# A minibinder for an Asp23/Gls24 family protein

The target was an Asp23/Gls24 family envelope stress response protein from Eubacteriales.

Target sequence: MGGSKMSATIQNEMGKIVYSDDYIATIVGCAATECYGVVGMAVAKASDGLWNAIKKENLKKGVRISVDESHRLKIDLNVVVEYGISIYAAASSIIETIRYKVESATGLSVKEVNIIVSGIRVQD

Starting binder sequence: SDSLFTFYIDPNGDPNDLYLAKFSIEGDSIEKVDSELVEDEEEKELYREDGQIIYNILMEEIRNR

In silico complex, binder last:
């Protein structure tokens, strides 16, 4: 997990809290895998058309965290979804769950959730 | 607060027409807010079939609203 070196920070009456990208990404990855219609997190689609699911202990690898000047989060994630699901329902569920869990755990504002569908599980 | 979903879509079934498209979801609406033609030939081949599937799903959802 890499990217911007600007750290997610919250400043309040008790002091300054700095959150690692890995911590936030783990929350995001776990939350996404609990959502209806999400088969799992993905890194890449193999040339034979199969996707490579990320194991539970490494869910953060499918997530990228960026922080803007106002310490608001941009969250990018790669997911594999189930064929035949409602895109609207899946998108709404993922966004609401991630926003709730990240904001509850950290107190930071989530500005944007960008969900990249990196694979679709069609008929088994 | 805006949230974007990014999909590979192939609306025409033509491998030269694969797009990486961003959609905004606000309330009950799904709107395409940006798209970029995919230029890389390996990327086109890898995602063309998914792009056809995703496009069909999106069109069905829009039709059923």
């Amino acid at each position: 997990m890499g990217g911007s070196k600007m750290s997610a920070t919250i400043q309040n009456e008790m002091g300054k809290i700095v959150y690692s990208d890995d911590y936030i990404a783990t929350i995001v990855g776990c939350a996404a895998t609990e959502c209806y219609g999400v088969v799992g997190m993905a890194v890449a689609k193999a040339s034979d058309g199969l996707w490579n699911a990320i194991k539970k202990e490494n869910l953060k690898k499918g997530v990228r965290i960026s922080v803007d000047e106002s310490h608001r989060l941009k969250i990018d994630l790669n997911v594999v979804v189930e064929y035949g699901i409602s895109i609207y329902a899946a998108a709404s569920s993922i966004i609401e769950t991630i926003r709730y869990k990240v904001e509850s755990a950290t107190g930071l504002s989530v500005k944007e959730v960008n969900i990249i569908v990196s694979g679709i599980r069609v008929q088994d | 607060s805006d949230s974007l979903f990014t999909f590979y879509i192939d609306p025409n079934g033509d491998p030269n027409d694969l797009y990486l498209a961003k959609f905004s979801i606000e309330g009950d609406s799904i709107e395409k807010v940006d798209s970029e033609l995919v230029e890389d030939e390996e990327e086109k081949e890898l995602y063309r079939e998914d792009g056809q599937i995703i496009y069909n799903i999106l069109m069905e959802e829009i039709r059923n609203r």

All structures and binding outcomes described here were computational predictions, and none was measured.

## E61L

The model suggested that E61L, in the binder's helix, lowered affinity. Neither the starting design nor this mutant could be placed reliably on the target, so no contact explained the loss.

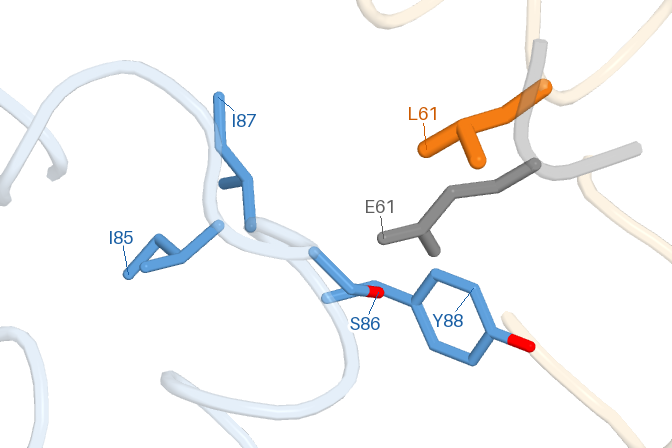
E61L, with the old side chain gray, the new one orange, and target Ile85 to Tyr88 blue. Here and below, any dashes link polar atoms that lie close in one sampled model; the discussion ignores those that don't recur across predictions.

## I25V

I25V probably made no difference to predicted binding. Trimming this side chain in the binder's second strand left the binding mode unresolved, and the replacement was dropped.

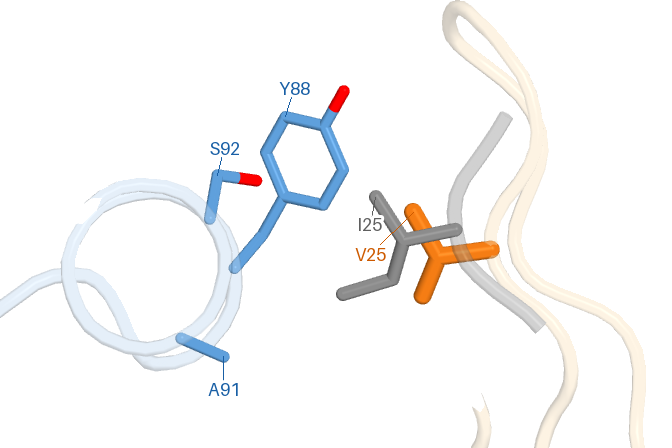
I25V with target Tyr88, Ala91 and Ser92.

## E61K

When E61K was introduced into the running best, modelled binding weakened. The replacement reversed a charge on the binder's helix, but without a dependable pose the cause remained unclear.

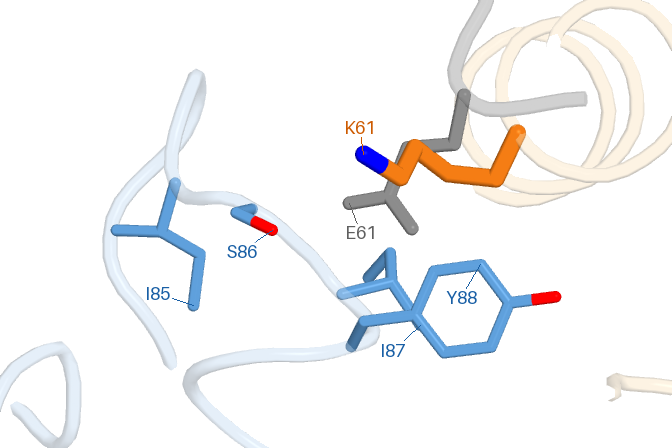
E61K with target Ser86, Ile87 and Tyr88.

## L46Y

For L46Y, computed binding held steady. An aromatic ring at this helix position did not settle the binder on the target, and the starting design remained the running best.

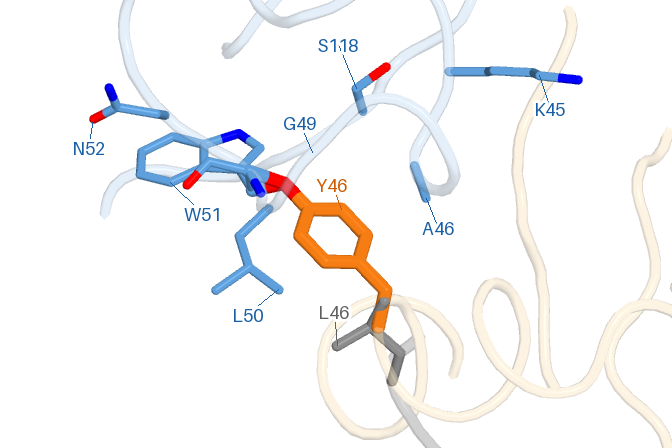
L46Y with target Ala46, Leu50 and Trp51.

## F5S and E61Y

Due to F5S and E61Y together, the predicted interaction was greatly reinforced, and this mutant became the running best. A defined pose emerged. Ser5, in the binder's first strand, formed backbone-to-backbone hydrogen bonds with target Ile115 and Val117 and lay against Ile116, a pattern typical of paired β-strands. Binder Tyr61 rested on target Tyr88. This mutant alone could not apportion the credit.

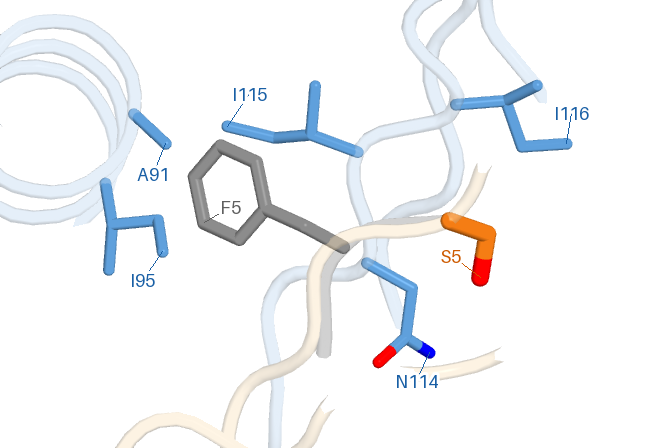
F5S with target Asn114, Ile115 and Ile116.

## L58Y

With L58Y in place, the binder appeared in the model to fall far short of the running best. Leu58, on its helix, had touched target Ile87, whereas tyrosine met Tyr88. Binder Leu4 also moved from target Val117 to Ile87, suggesting that the larger ring disturbed the neighboring hydrophobic packing.

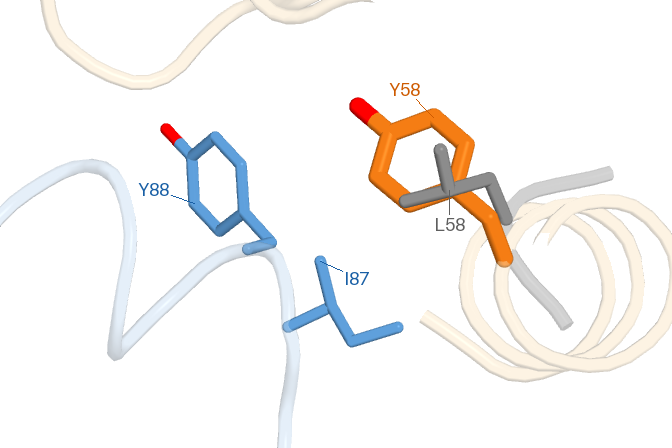
L58Y with target Ile87 and Tyr88.

## L46Q

The model suggested that L46Q raised affinity, and the replacement was kept. Binder Leu46 had contacted Ala44 in a target loop. Glutamine lay against target Ala46 and Leu50 instead, while binder Tyr47 gained a hydrogen bond to the backbone of target Val43. A polar side chain may have let this end of the helix sit more comfortably beside the loop.

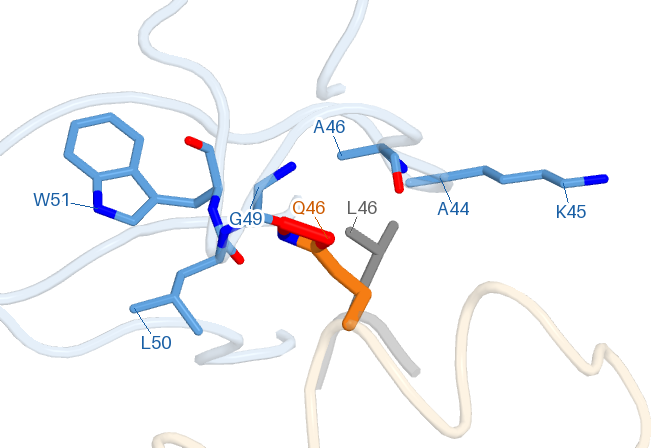
L46Q with target Ala44, Ala46 and Leu50.

## D28Y and Y47F

D28Y with Y47F probably impaired binding severely, according to the prediction. The backbone of binder Asp28, in a loop, had hydrogen-bonded to target Tyr88. Binder Tyr47 had bonded to the backbone of target Val43 and Ala44 and touched Ser118. Neither new residue held a lasting contact, and the pose shifted. Losing the tyrosine hydroxyl was a plausible cause, but the replacements were not tested separately.

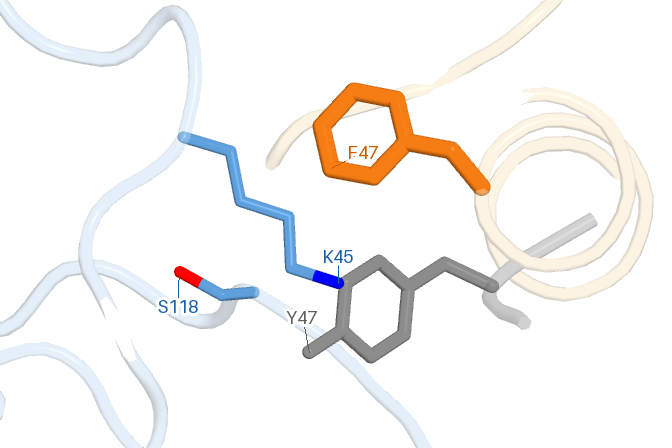
Y47F with target Lys45 and Ser118, the old binder overlaid on the new pose.

## S5F

When S5F was introduced into the running best, predicted binding weakened sharply. Binder Ser5 had paired with the target strand, but with phenylalanine restored no reliable pose remained, even with binder Tyr61 present. The earlier gain therefore depended on serine. Since its hydrogen bonds came from the backbone, its advantage was probably a side chain small enough to let the strands meet.

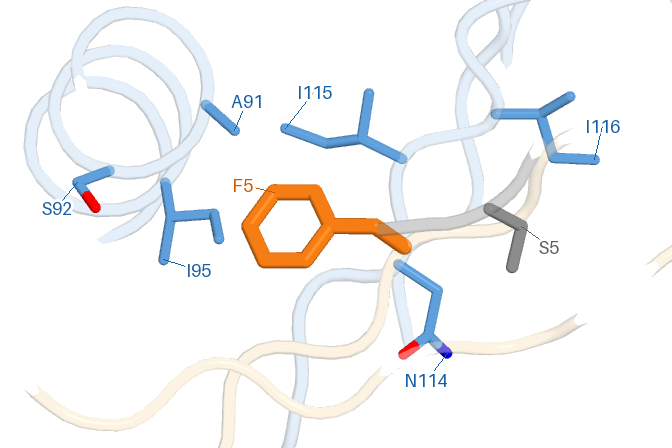
S5F overlaid on the earlier pose, with target Ile95, Ile115 and Ile116.

## Y61E

For Y61E, computed binding was higher, and this return to the starting residue gave the new running best. Where tyrosine had only leaned on target Tyr88, binder Glu61 hydrogen-bonded to target Ser86 and to the backbone of Ile87 and Tyr88. These residues lay where a loop entered a helix, so the carboxylate probably capped the helix's exposed amide groups. Binder Leu4, Leu20 and Ile54 also gained packing partners, although some other contacts were lost.

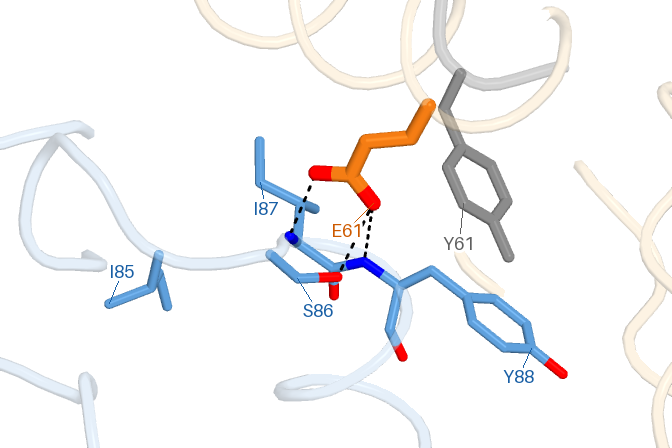
Y61E with target Ser86, Ile87 and Tyr88.

## L4F

Due to L4F, the modelled interaction was undermined. Leu4, in the binder's first strand, had fitted among target Ile87, Ala91 and Val117. Phenylalanine reached Tyr88 and Ile115 but gave up Val117. The ring apparently suited this space between the target's helix and strand less well, despite its wider reach.

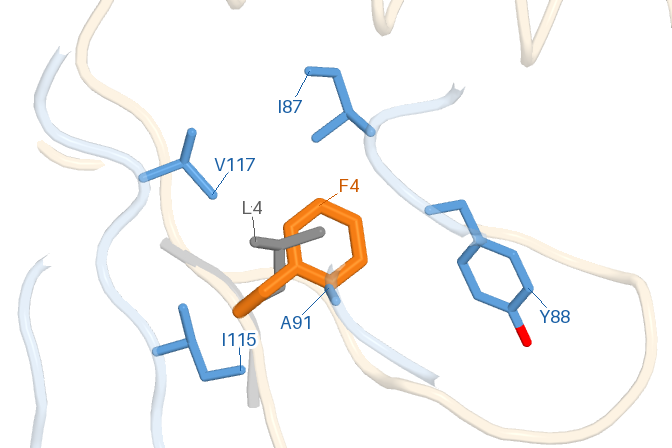
L4F with target Ile87, Ala91, Ile115 and Val117.

## Q46E

With Q46E in place, the binder appeared to match the running best in predicted affinity. Binder Gln46 had by now come to rest on target Trp51, whereas glutamate found no stable partner, suggesting that this contact contributed little. Glutamine was retained.

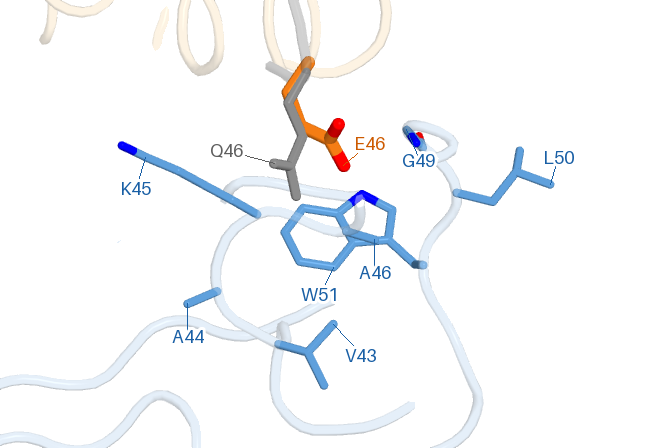
Q46E with target Lys45, Ala46 and Trp51.

## S5I

The model suggested that S5I left affinity far lower. Isoleucine touched target Ala91 but lacked serine's backbone bonds to Ile115 and Val117. Binder Leu4 now paired with target Val113, and binder Asp2 lost its salt bridge to target Arg99. Although isoleucine generally favors β-strands, its branched bulk seemed to force this one out of register.

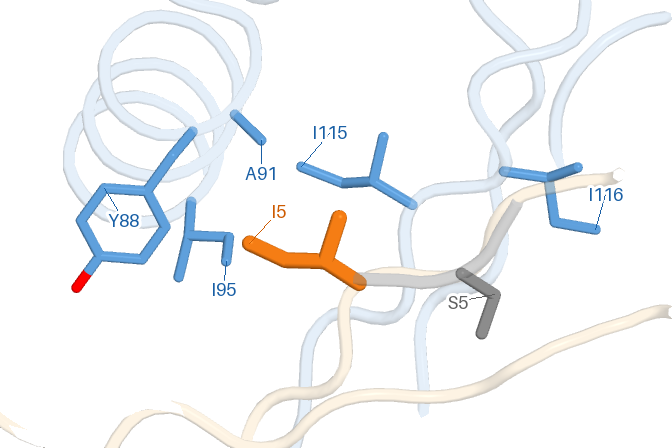
S5I with target Ala91, Ile115 and Ile116.

## L4F and I54V

L4F with I54V probably caused a large loss of modelled binding. Binder Phe4 again missed target Val117. On the binder's helix, the shorter Val54 kept target Ile87, Val117 and Ile120 but no longer reached Ser118 or Gly119. The loss exceeded that for L4F alone, suggesting that isoleucine's extra carbon filled useful space.

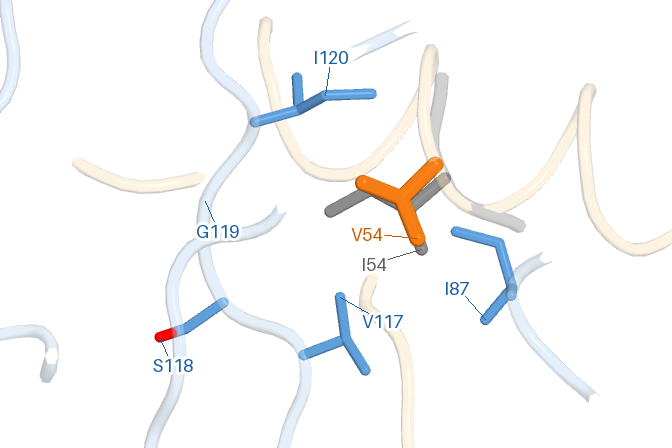
I54V with target Ile87 and Val117 to Ile120.

## E61M

When E61M was introduced into the running best, computed binding fell steeply. Binder Glu61's hydrogen bonds to target Ser86, Ile87 and Tyr88 vanished, and methionine made no persistent contact. It offered similar length without a carboxylate, which supported the idea of a helix cap.

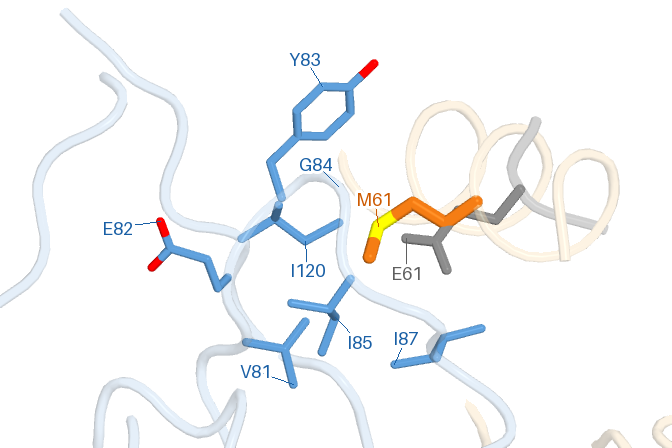
E61M with target Tyr83, Ile85 and Ile87, the old binder overlaid on the new pose.

## S5H and E61P

For S5H with E61P, predicted binding was much lower. The strand pairing of binder Ser5 and the hydrogen bonds of Glu61 gave way to an uncertain pose. Histidine may have crowded the strand, and proline may have distorted the binder's helix, but their effects could not be separated.

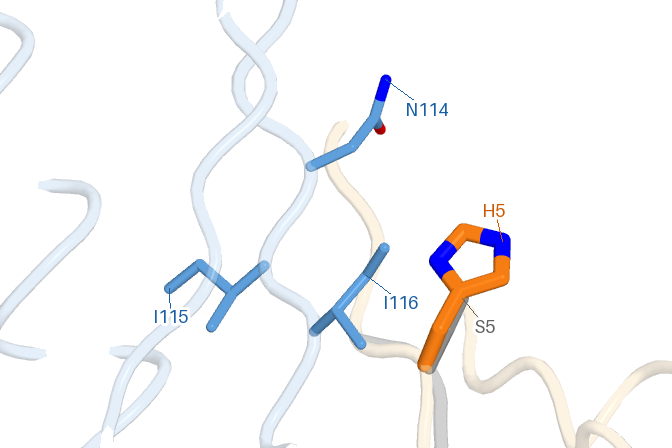
S5H with target Asn114, Ile115 and Ile116.

## I25L

The modelled interaction was essentially undisturbed by I25L. Both isomers packed from the binder's second strand against target Tyr88, a contact that seemed indifferent to where the side chain branched. Isoleucine stayed.

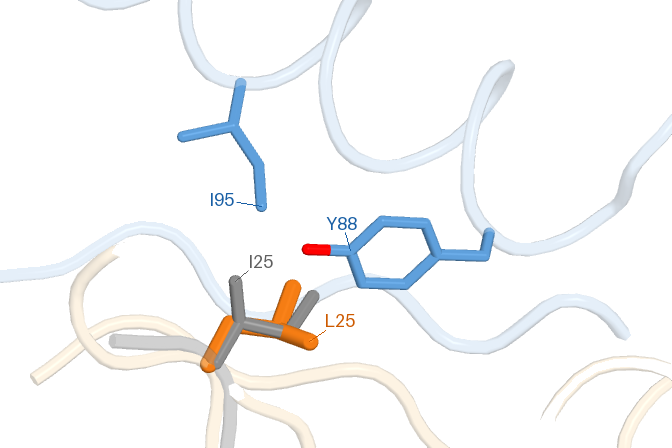
I25L with target Tyr88 and Ile95.

## Q46R

With Q46R in place, the binder appeared about level with the running best in computed affinity, and the replacement was not kept. Arginine exchanged the contact with target Trp51 for packing on target Ala46 and a hydrogen bond to its backbone. Neutral, acidic and basic polar residues had thus fared alike here.

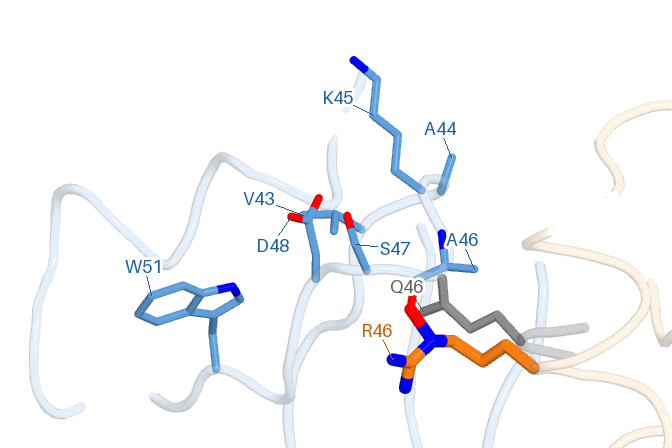
Q46R with target Ala46 and Trp51.

## D2N and D50K

The model suggested that D2N with D50K lowered affinity. Binder Asn2 kept aspartate's contacts with target Ile95 and Val113 but lost the salt bridge to Arg99. On the binder's helix, Asp50 had touched target Gly119 and Ile120 and bonded to the latter's backbone, whereas lysine only grazed Ile120. Either lost carboxylate could have been responsible.

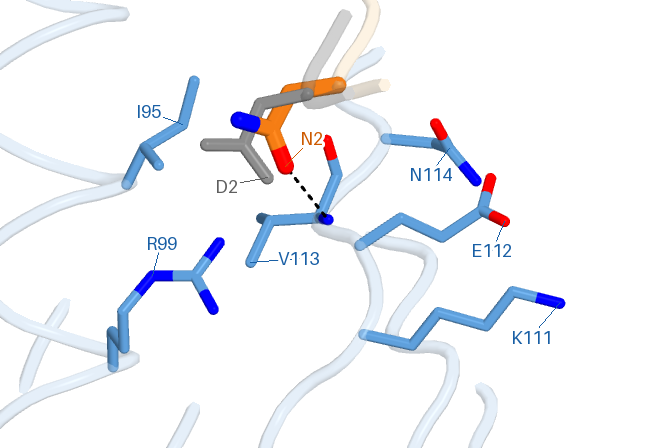
D2N with target Ile95, Arg99 and Val113.

## The final design

The best design overall was the one reached with Y61E, which differed from the start only by F5S and L46Q. It had a confidently modelled interface and was predicted to bind far better than the starting design.

Final binder sequence: SDSLSTFYIDPNGDPNDLYLAKFSIEGDSIEKVDSELVEDEEEKEQYREDGQIIYNILMEEIRNR

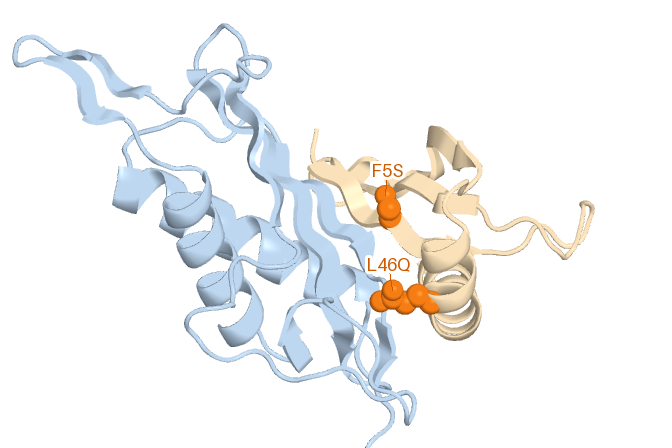
The final complex, with the target pale blue, the binder pale orange and side chains that differ from the start as orange spheres.

## What the target wanted from a binder

The predictions favored a binder strand paired, through Ser3 and Ser5, with the target's Val113 to Val117 strand. Binder position 5 did best with the small serine, and position 61 with a glutamate able to hydrogen-bond to the start of the target helix. Between these anchors, binder Leu4 and Ile54 supplied aliphatic packing around target Ile87 and Val117.

Binder position 46 favored a polar residue over leucine, regardless of charge, and position 25 accepted isoleucine or leucine. Binder Asp2, Asp28, Tyr47 and Asp50 seemed worth keeping, though only on the evidence of paired replacements. The predictions argued against bulk at binder position 5, aromatic rings at 4 and 58, and removal of the carboxylate at 61.